Biochemist: The target is the phage gp6-like head-tail connector protein.

Target sequence: MAVTGTPVSIASAPVSLDEAKKHLRVTQTDEDTLIETLILVATAHAEQRQGRTYMQTQKVLQLDEFPTVIEPPGPPLLSVQSIQYIDIDGQTQTVDAADYQVDTYNAPGRIKPAYEKSWPATRSVLNAVTVNYTAGYGEASAVPVECKQAILLLVGHLFEHRESVSELKLQEVPQAVAALLGPKKVYTL

Starting minibinder: DDDDRRRSRRRIIRFLLNKILNYLQAMEDVEARGGGDDDDDDFRLDFLWRKIRYYVRLLADARAQ

Structural biologist: Every structure and binding effect we discuss is predicted by computation, not measured.

Biochemist: In round one, what comes of giving the binder aspartate in place of Leu45, tyrosine in place of Arg53 and lysine in place of Arg57?

Structural biologist: It scores below the starting design, which remains the current lead. All three sit on the binder's second helix. Arg53 lies against the target's His161, Arg162 and Glu163, whereas tyrosine reaches only Arg162, which may contribute. Neither of the other new residues makes lasting contact.

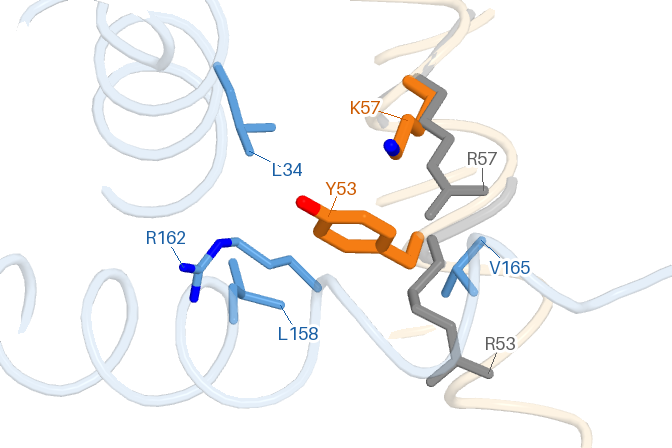
Tyrosine in place of Arg53 and lysine in place of Arg57, with old side chains (gray) overlaid on new (orange), near target Leu34, Leu158, Arg162 and Val165 (blue). Only one of the repeated predictions is pictured each time, with dashes for its possible hydrogen bonds; the text follows the consensus of the predictions, so the two can differ.

Biochemist: What about glutamine in place of Arg57 and arginine in place of Leu59?

Structural biologist: The modelled interface deteriorates sharply, and no reliable binding arrangement emerges. Leu59 rests on the target's Thr37, where a long, charged side chain may fit poorly. Arg57 only grazes the target, but its replacement could matter too.

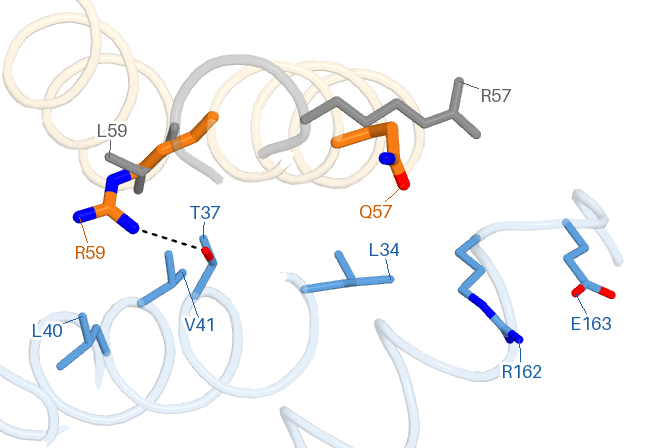
Arginine in place of Leu59 and glutamine in place of Arg57, with target Thr37, Leu40, Arg162 and Glu163.

Biochemist: And glutamine in place of Leu24, glycine in place of Glu28 and lysine in place of Arg53?

Structural biologist: That scores about level with the current lead, which stays. On the first helix, glycine gives up Glu28's bonds to the target's His45 and Arg49. However, the binder shifts: its Glu31 pairs with Arg49, while Gln24 and Lys53 hydrogen-bond to the target backbone. Those gains may offset the losses.

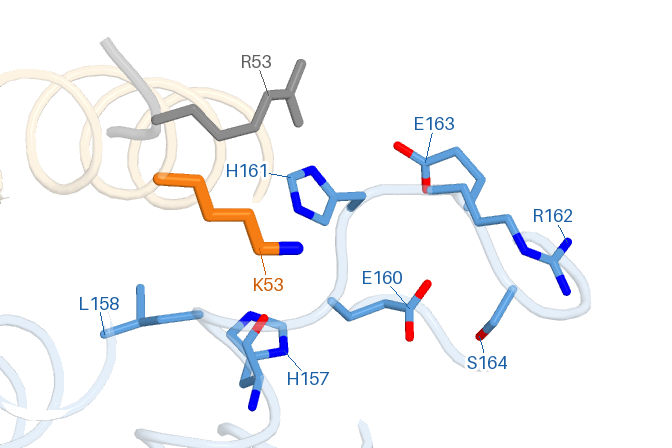
Lysine in place of Arg53, with target His157, Leu158, His161 and Arg162.

Biochemist: How about lysine in place of Leu24, leucine in place of Trp49 and glutamine in place of Val56?

Structural biologist: It is predicted to bind far worse, with no dependable placement. In the current lead, Trp49 spreads across the target's His157, Leu158, His161 and Leu170. Leucine probably covers less, and the other replacements put polar groups where hydrocarbon met the target.

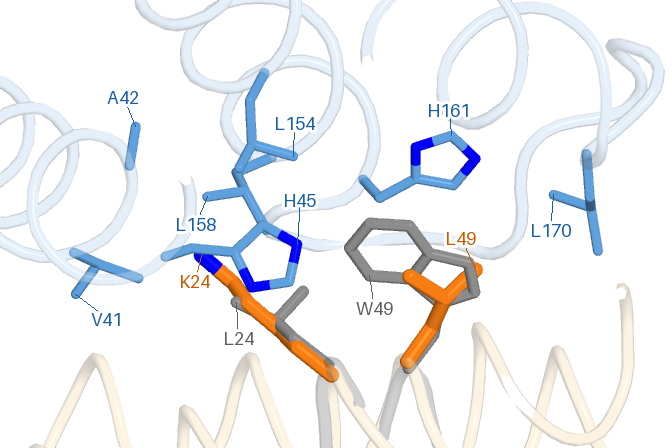
Leucine in place of Trp49 and lysine in place of Leu24, overlaid on the earlier pose, with target His45, Leu158, His161 and Leu170.

Biochemist: What follows from aspartate in place of Arg53 and threonine in place of Leu59?

Structural biologist: The modelled interface deteriorates. Short Asp53 hardly reaches the target's Arg162. Thr59 still meets the target's Thr37, but binder Ala60 and Arg63 lose their packing there. A new salt bridge from Arg63 to target Glu36 apparently cannot compensate.

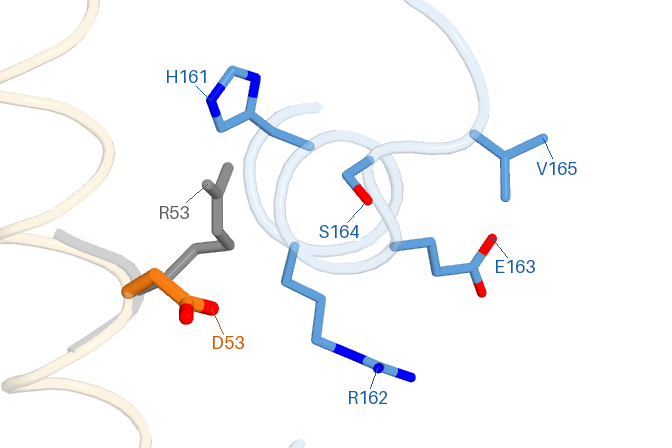
Aspartate in place of Arg53, with target His161, Arg162 and Glu163.

Biochemist: And isoleucine in place of Glu28 with histidine in place of Arg53?

Structural biologist: This round scores far below the current lead. Isoleucine touches the target's His45 and Arg49 but cannot form glutamate's hydrogen bond or salt bridge. His53 bonds to the backbone of target His161 and loses Glu163. Since the Gly28 variant also lacks glutamate's bonds, the contacts don't readily explain so large a drop.

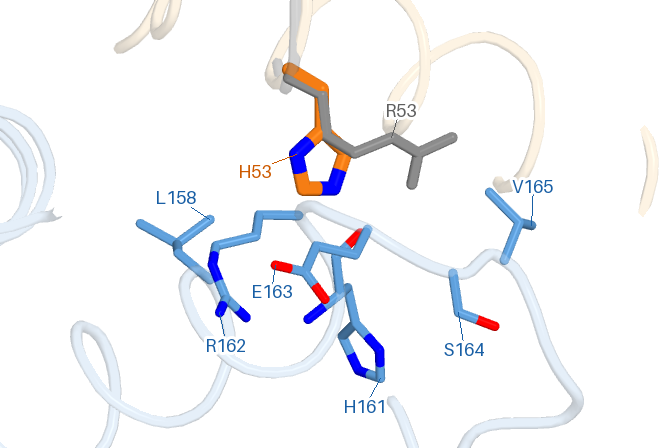
Histidine in place of Arg53, with target Leu158, His161, Arg162 and Glu163.

Biochemist: What happens with asparagine in place of Leu24 and threonine in place of Arg53?

Structural biologist: Predicted binding is much worse, and the binder's position becomes uncertain. Leu24 normally leans on the target's His45, and Arg53 extends to the stretch around target Arg162. The smaller, polar replacements may fill neither site.

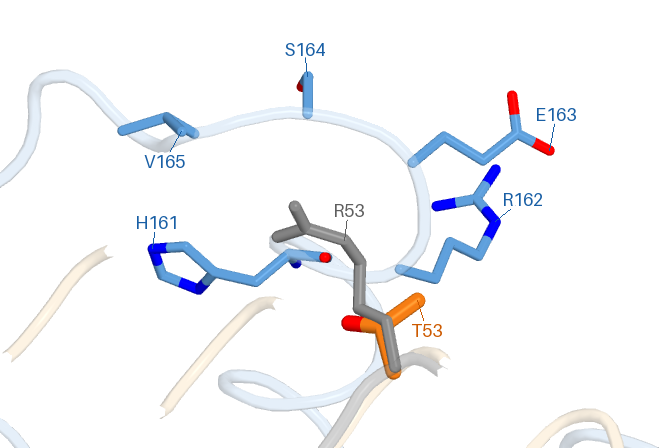
Threonine in place of Arg53, overlaid on the earlier pose, with target His161, Arg162 and Glu163.

Biochemist: How does glutamine in place of Asp46 fare, with serine in place of Leu59?

Structural biologist: The pair scores far below the current lead, without a trustworthy docking. Asp46 only brushes the target's Val165, so losing leucine's bulk against target Thr37 seems the likelier cause, though the two aren't separated.

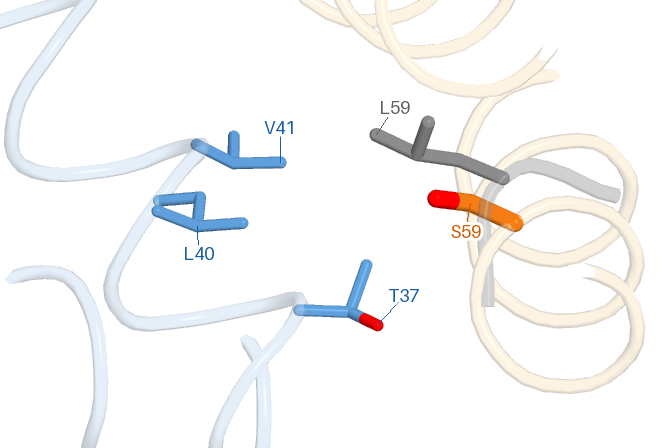
Serine in place of Leu59, with target Thr37, Leu40 and Val41.

Biochemist: And lysine in place of Glu28 with histidine in place of Arg63?

Structural biologist: The modelled interface deteriorates badly, leaving no credible complex to inspect. Lysine could repel the target's Arg49, glutamate's former partner, and histidine may not reproduce Arg63's hydrogen bond to target Thr37.

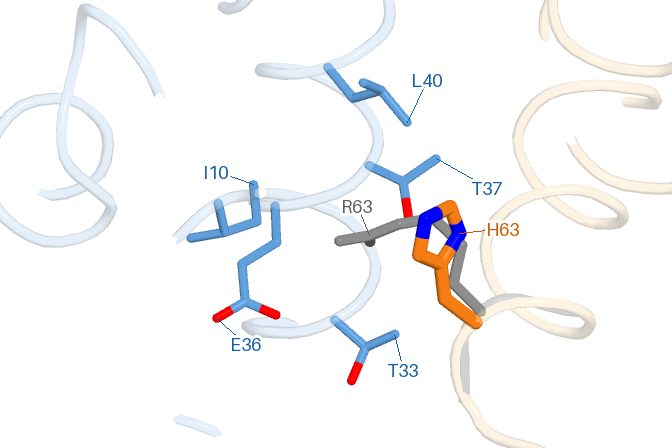
Histidine in place of Arg63, overlaid on the earlier pose, with target Thr33, Glu36, Thr37 and Leu40.

Biochemist: What about aspartate in place of Glu28, arginine in place of Asp46 and isoleucine in place of Val56?

Structural biologist: This is predicted to bind better and becomes the current lead. Asp28 preserves the bonds to the target's His45 and Arg49, while Arg46 finds no steady partner. Where valine only skims the surface, Ile56 nestles against target Leu38 and Leu158. Its extra carbon plausibly fills a hydrophobic gap, but the gain belongs to the trio.

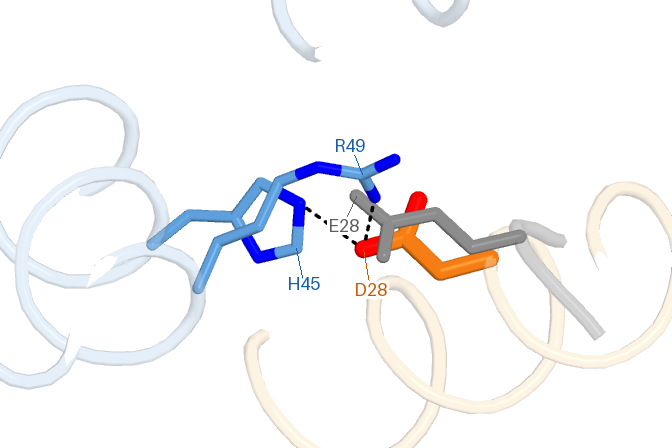
Aspartate in place of Glu28, with target His45 and Arg49.

Biochemist: From there, what do valine in place of Leu21 and glutamine in place of Arg53 do?

Structural biologist: The modelled interface improves, and both carry forward. Val21 keeps leucine's contacts with the target's Ala44 and His45 and adds Gln48. Gln53 hydrogen-bonds to the target backbone at Leu158, where arginine used His161. Binder Arg63 also gains bonds to target Thr33 and Glu36, suggesting better overall seating.

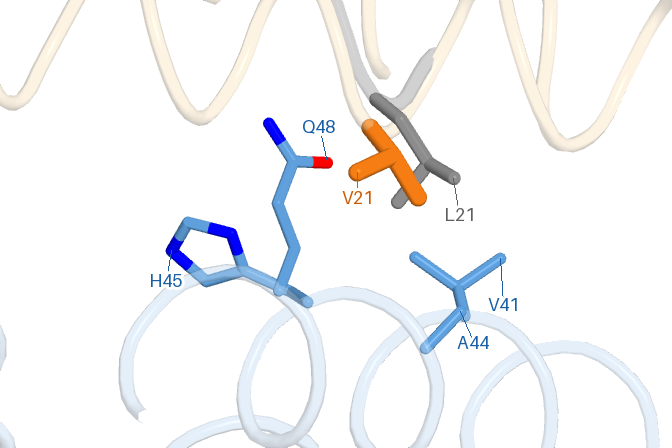
Valine in place of Leu21, with target Val41, Ala44, His45 and Gln48.

Biochemist: And glycine in place of Gln25 with tyrosine in place of Trp49?

Structural biologist: Predicted binding is essentially unchanged, so neither is kept. Tyrosine covers tryptophan's patch, adds the target's Leu168, and moves a backbone hydrogen bond from target His161 to His157. Another large aromatic apparently serves here. Binder position 25 stays marginal.

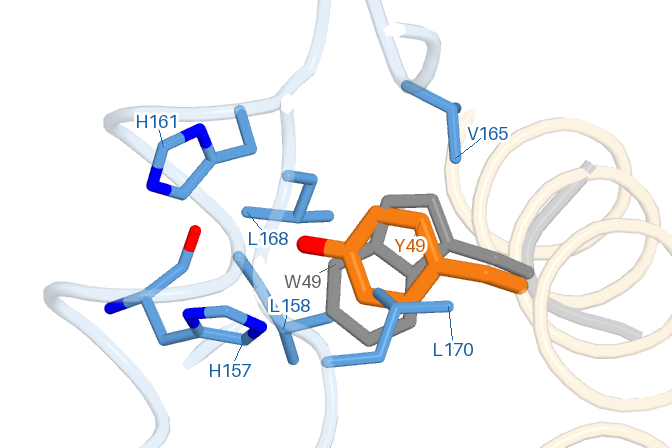
Tyrosine in place of Trp49, with target His157, Leu158, His161, Leu168 and Leu170.

Biochemist: What of arginine in place of Asp37 and glutamine in place of Asp42?

Structural biologist: The round scores about even, and the current lead stands. These binder positions, in the loop and second helix, have no lasting target contact before or after, which probably explains the indifference to charge.

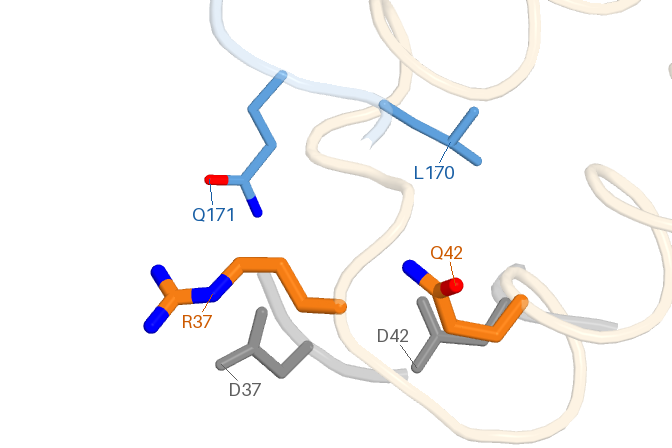
Glutamine in place of Asp42 and arginine in place of Asp37, with target Leu170 and Gln171.

Biochemist: How about serine in place of Leu24 and valine in place of Ile56?

Structural biologist: It is predicted to bind far worse and cannot be placed with confidence. Both helices lose hydrophobic bulk, the first against the target's His45 and the second against its Leu38 and Leu158. Earlier designs dock with Val56, so I suspect the serine or the combination.

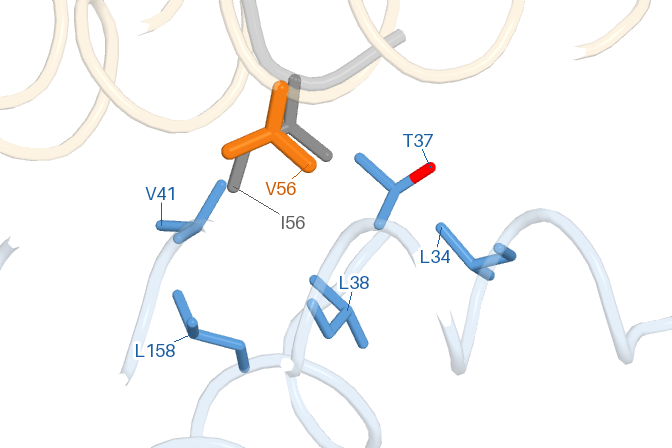
Valine in place of Ile56, with target Leu34, Thr37, Leu38 and Leu158.

Biochemist: And lysine in place of Arg50 with valine in place of Ala64?

Structural biologist: The modelled interface holds steady, and neither is adopted. Lysine meets the target's Val165 as arginine does. Valine makes fuller contact with target Thr33 than alanine, without evident benefit.

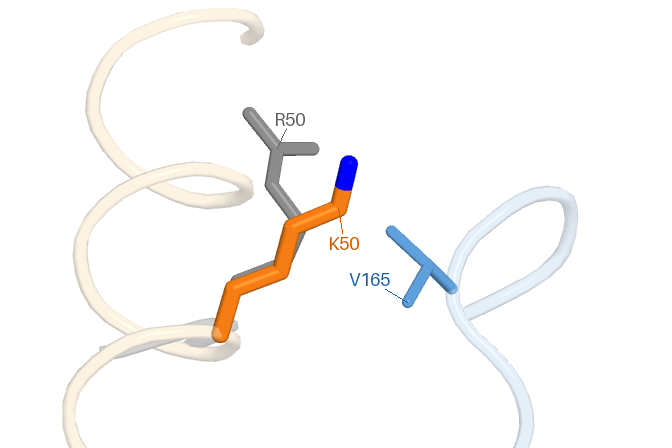
Lysine in place of Arg50, with target Val165.

Biochemist: What comes of valine in place of Leu17, arginine in place of Glu31 and isoleucine in place of Arg63?

Structural biologist: That scores far below the current lead. Ile63 still touches the target's Thr37 but forfeits arginine's hydrogen bonds and its salt bridge to target Glu36. Val17 trades the target's Val41 and Ala44 for Leu40. These changes seem to outweigh Arg31's new bond to the backbone of target Leu170.

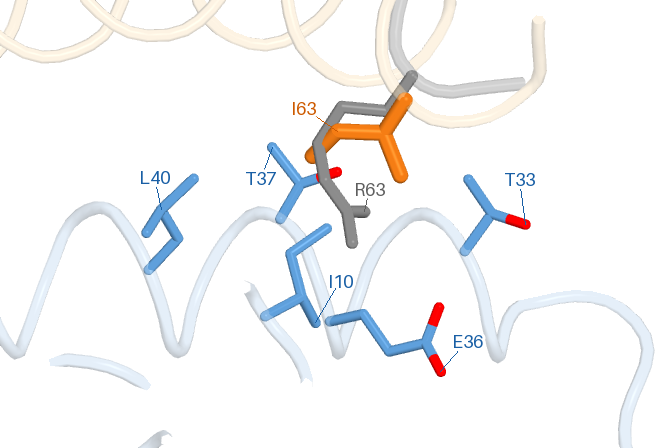
Isoleucine in place of Arg63, with target Thr33, Glu36, Thr37 and Leu40.

Biochemist: And aspartate in place of Asn22 with valine in place of Ile52?

Structural biologist: It is predicted to bind about as well, so the current lead stays. Both positions look peripheral: aspartate loses a faint contact with the target's Gln48, and valine, like isoleucine, merely grazes target Leu158.

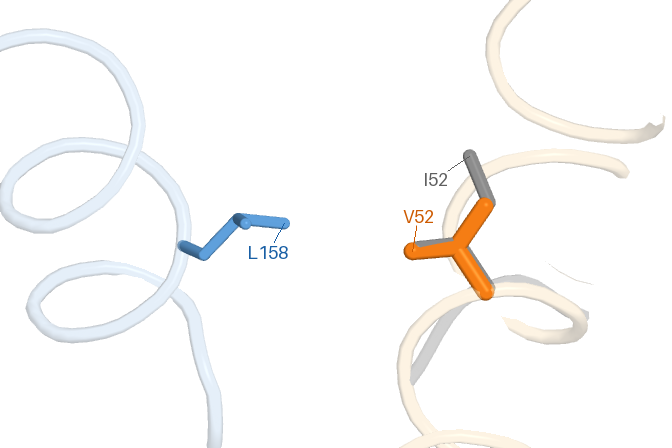
Valine in place of Ile52, with target Leu158.

Biochemist: What about glycine in place of Gln25 and valine in place of Glu31?

Structural biologist: The modelled interface improves, and both are kept. Glu31 scarcely reaches the target, whereas Val31 sits against its Gln171, Pro174 and Gln175. Binder Leu24, Met27 and Leu45 gain packing too, although Asp28 loses its hydrogen bond to target His45 and Arg50 leaves target Val165. Nonpolar valine plausibly suits the proline ring, but Gly25, while hardly in contact, may contribute.

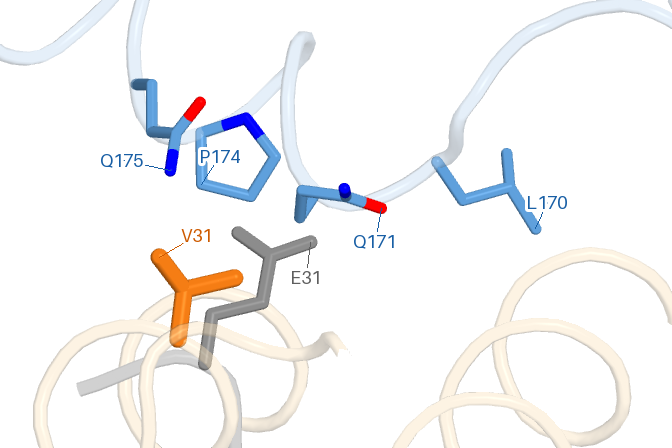
Valine in place of Glu31, with target Leu170, Gln171, Pro174 and Gln175.

Biochemist: Which design is best overall?

Structural biologist: That one scores far above the start, with a confidently predicted interface. It carries Val21, Gly25, Asp28, Val31, Arg46, Gln53 and Ile56.

Final sequence: DDDDRRRSRRRIIRFLLNKIVNYLGAMDDVVARGGGDDDDDDFRLRFLWRKIQYYIRLLADARAQ

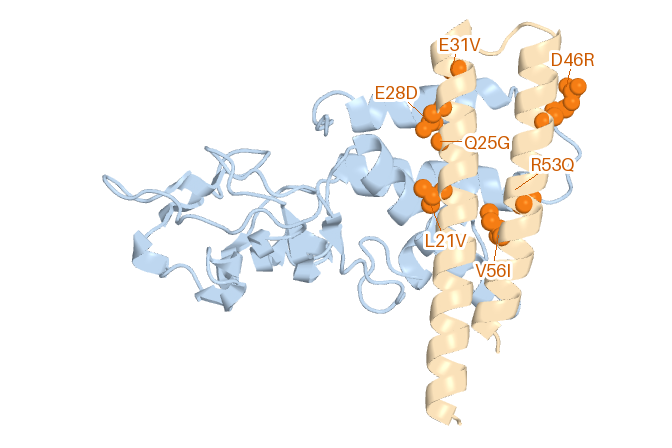
The final complex, with the target pale blue, the binder pale orange and side chains differing from the start as orange spheres.

Biochemist: So what does this target want from a binder?

Structural biologist: On the binder's first helix, the predictions favor nonpolar side chains at 17, 20, 21 and 24 against the target's Val41, Ala44 and His45. They also favor an acid at 28 facing target Arg49, and Met27 and Val31 beside target Pro174.

On the second helix, they favor a large aromatic at 49 over the target's His157, Leu158 and His161, glutamine at 53 bonding to the neighboring backbone, and isoleucine at 56 against target Leu38 and Leu158. Binder Leu59 and Ala60 cover target Thr37, while Arg63 pairs with target Glu36.

They argue against lysine or small polar residues at 24, lysine or isoleucine at 28, leucine at 49, polar residues at 59 and losing Arg63. Every round combines replacements, so each single-position preference remains an inference.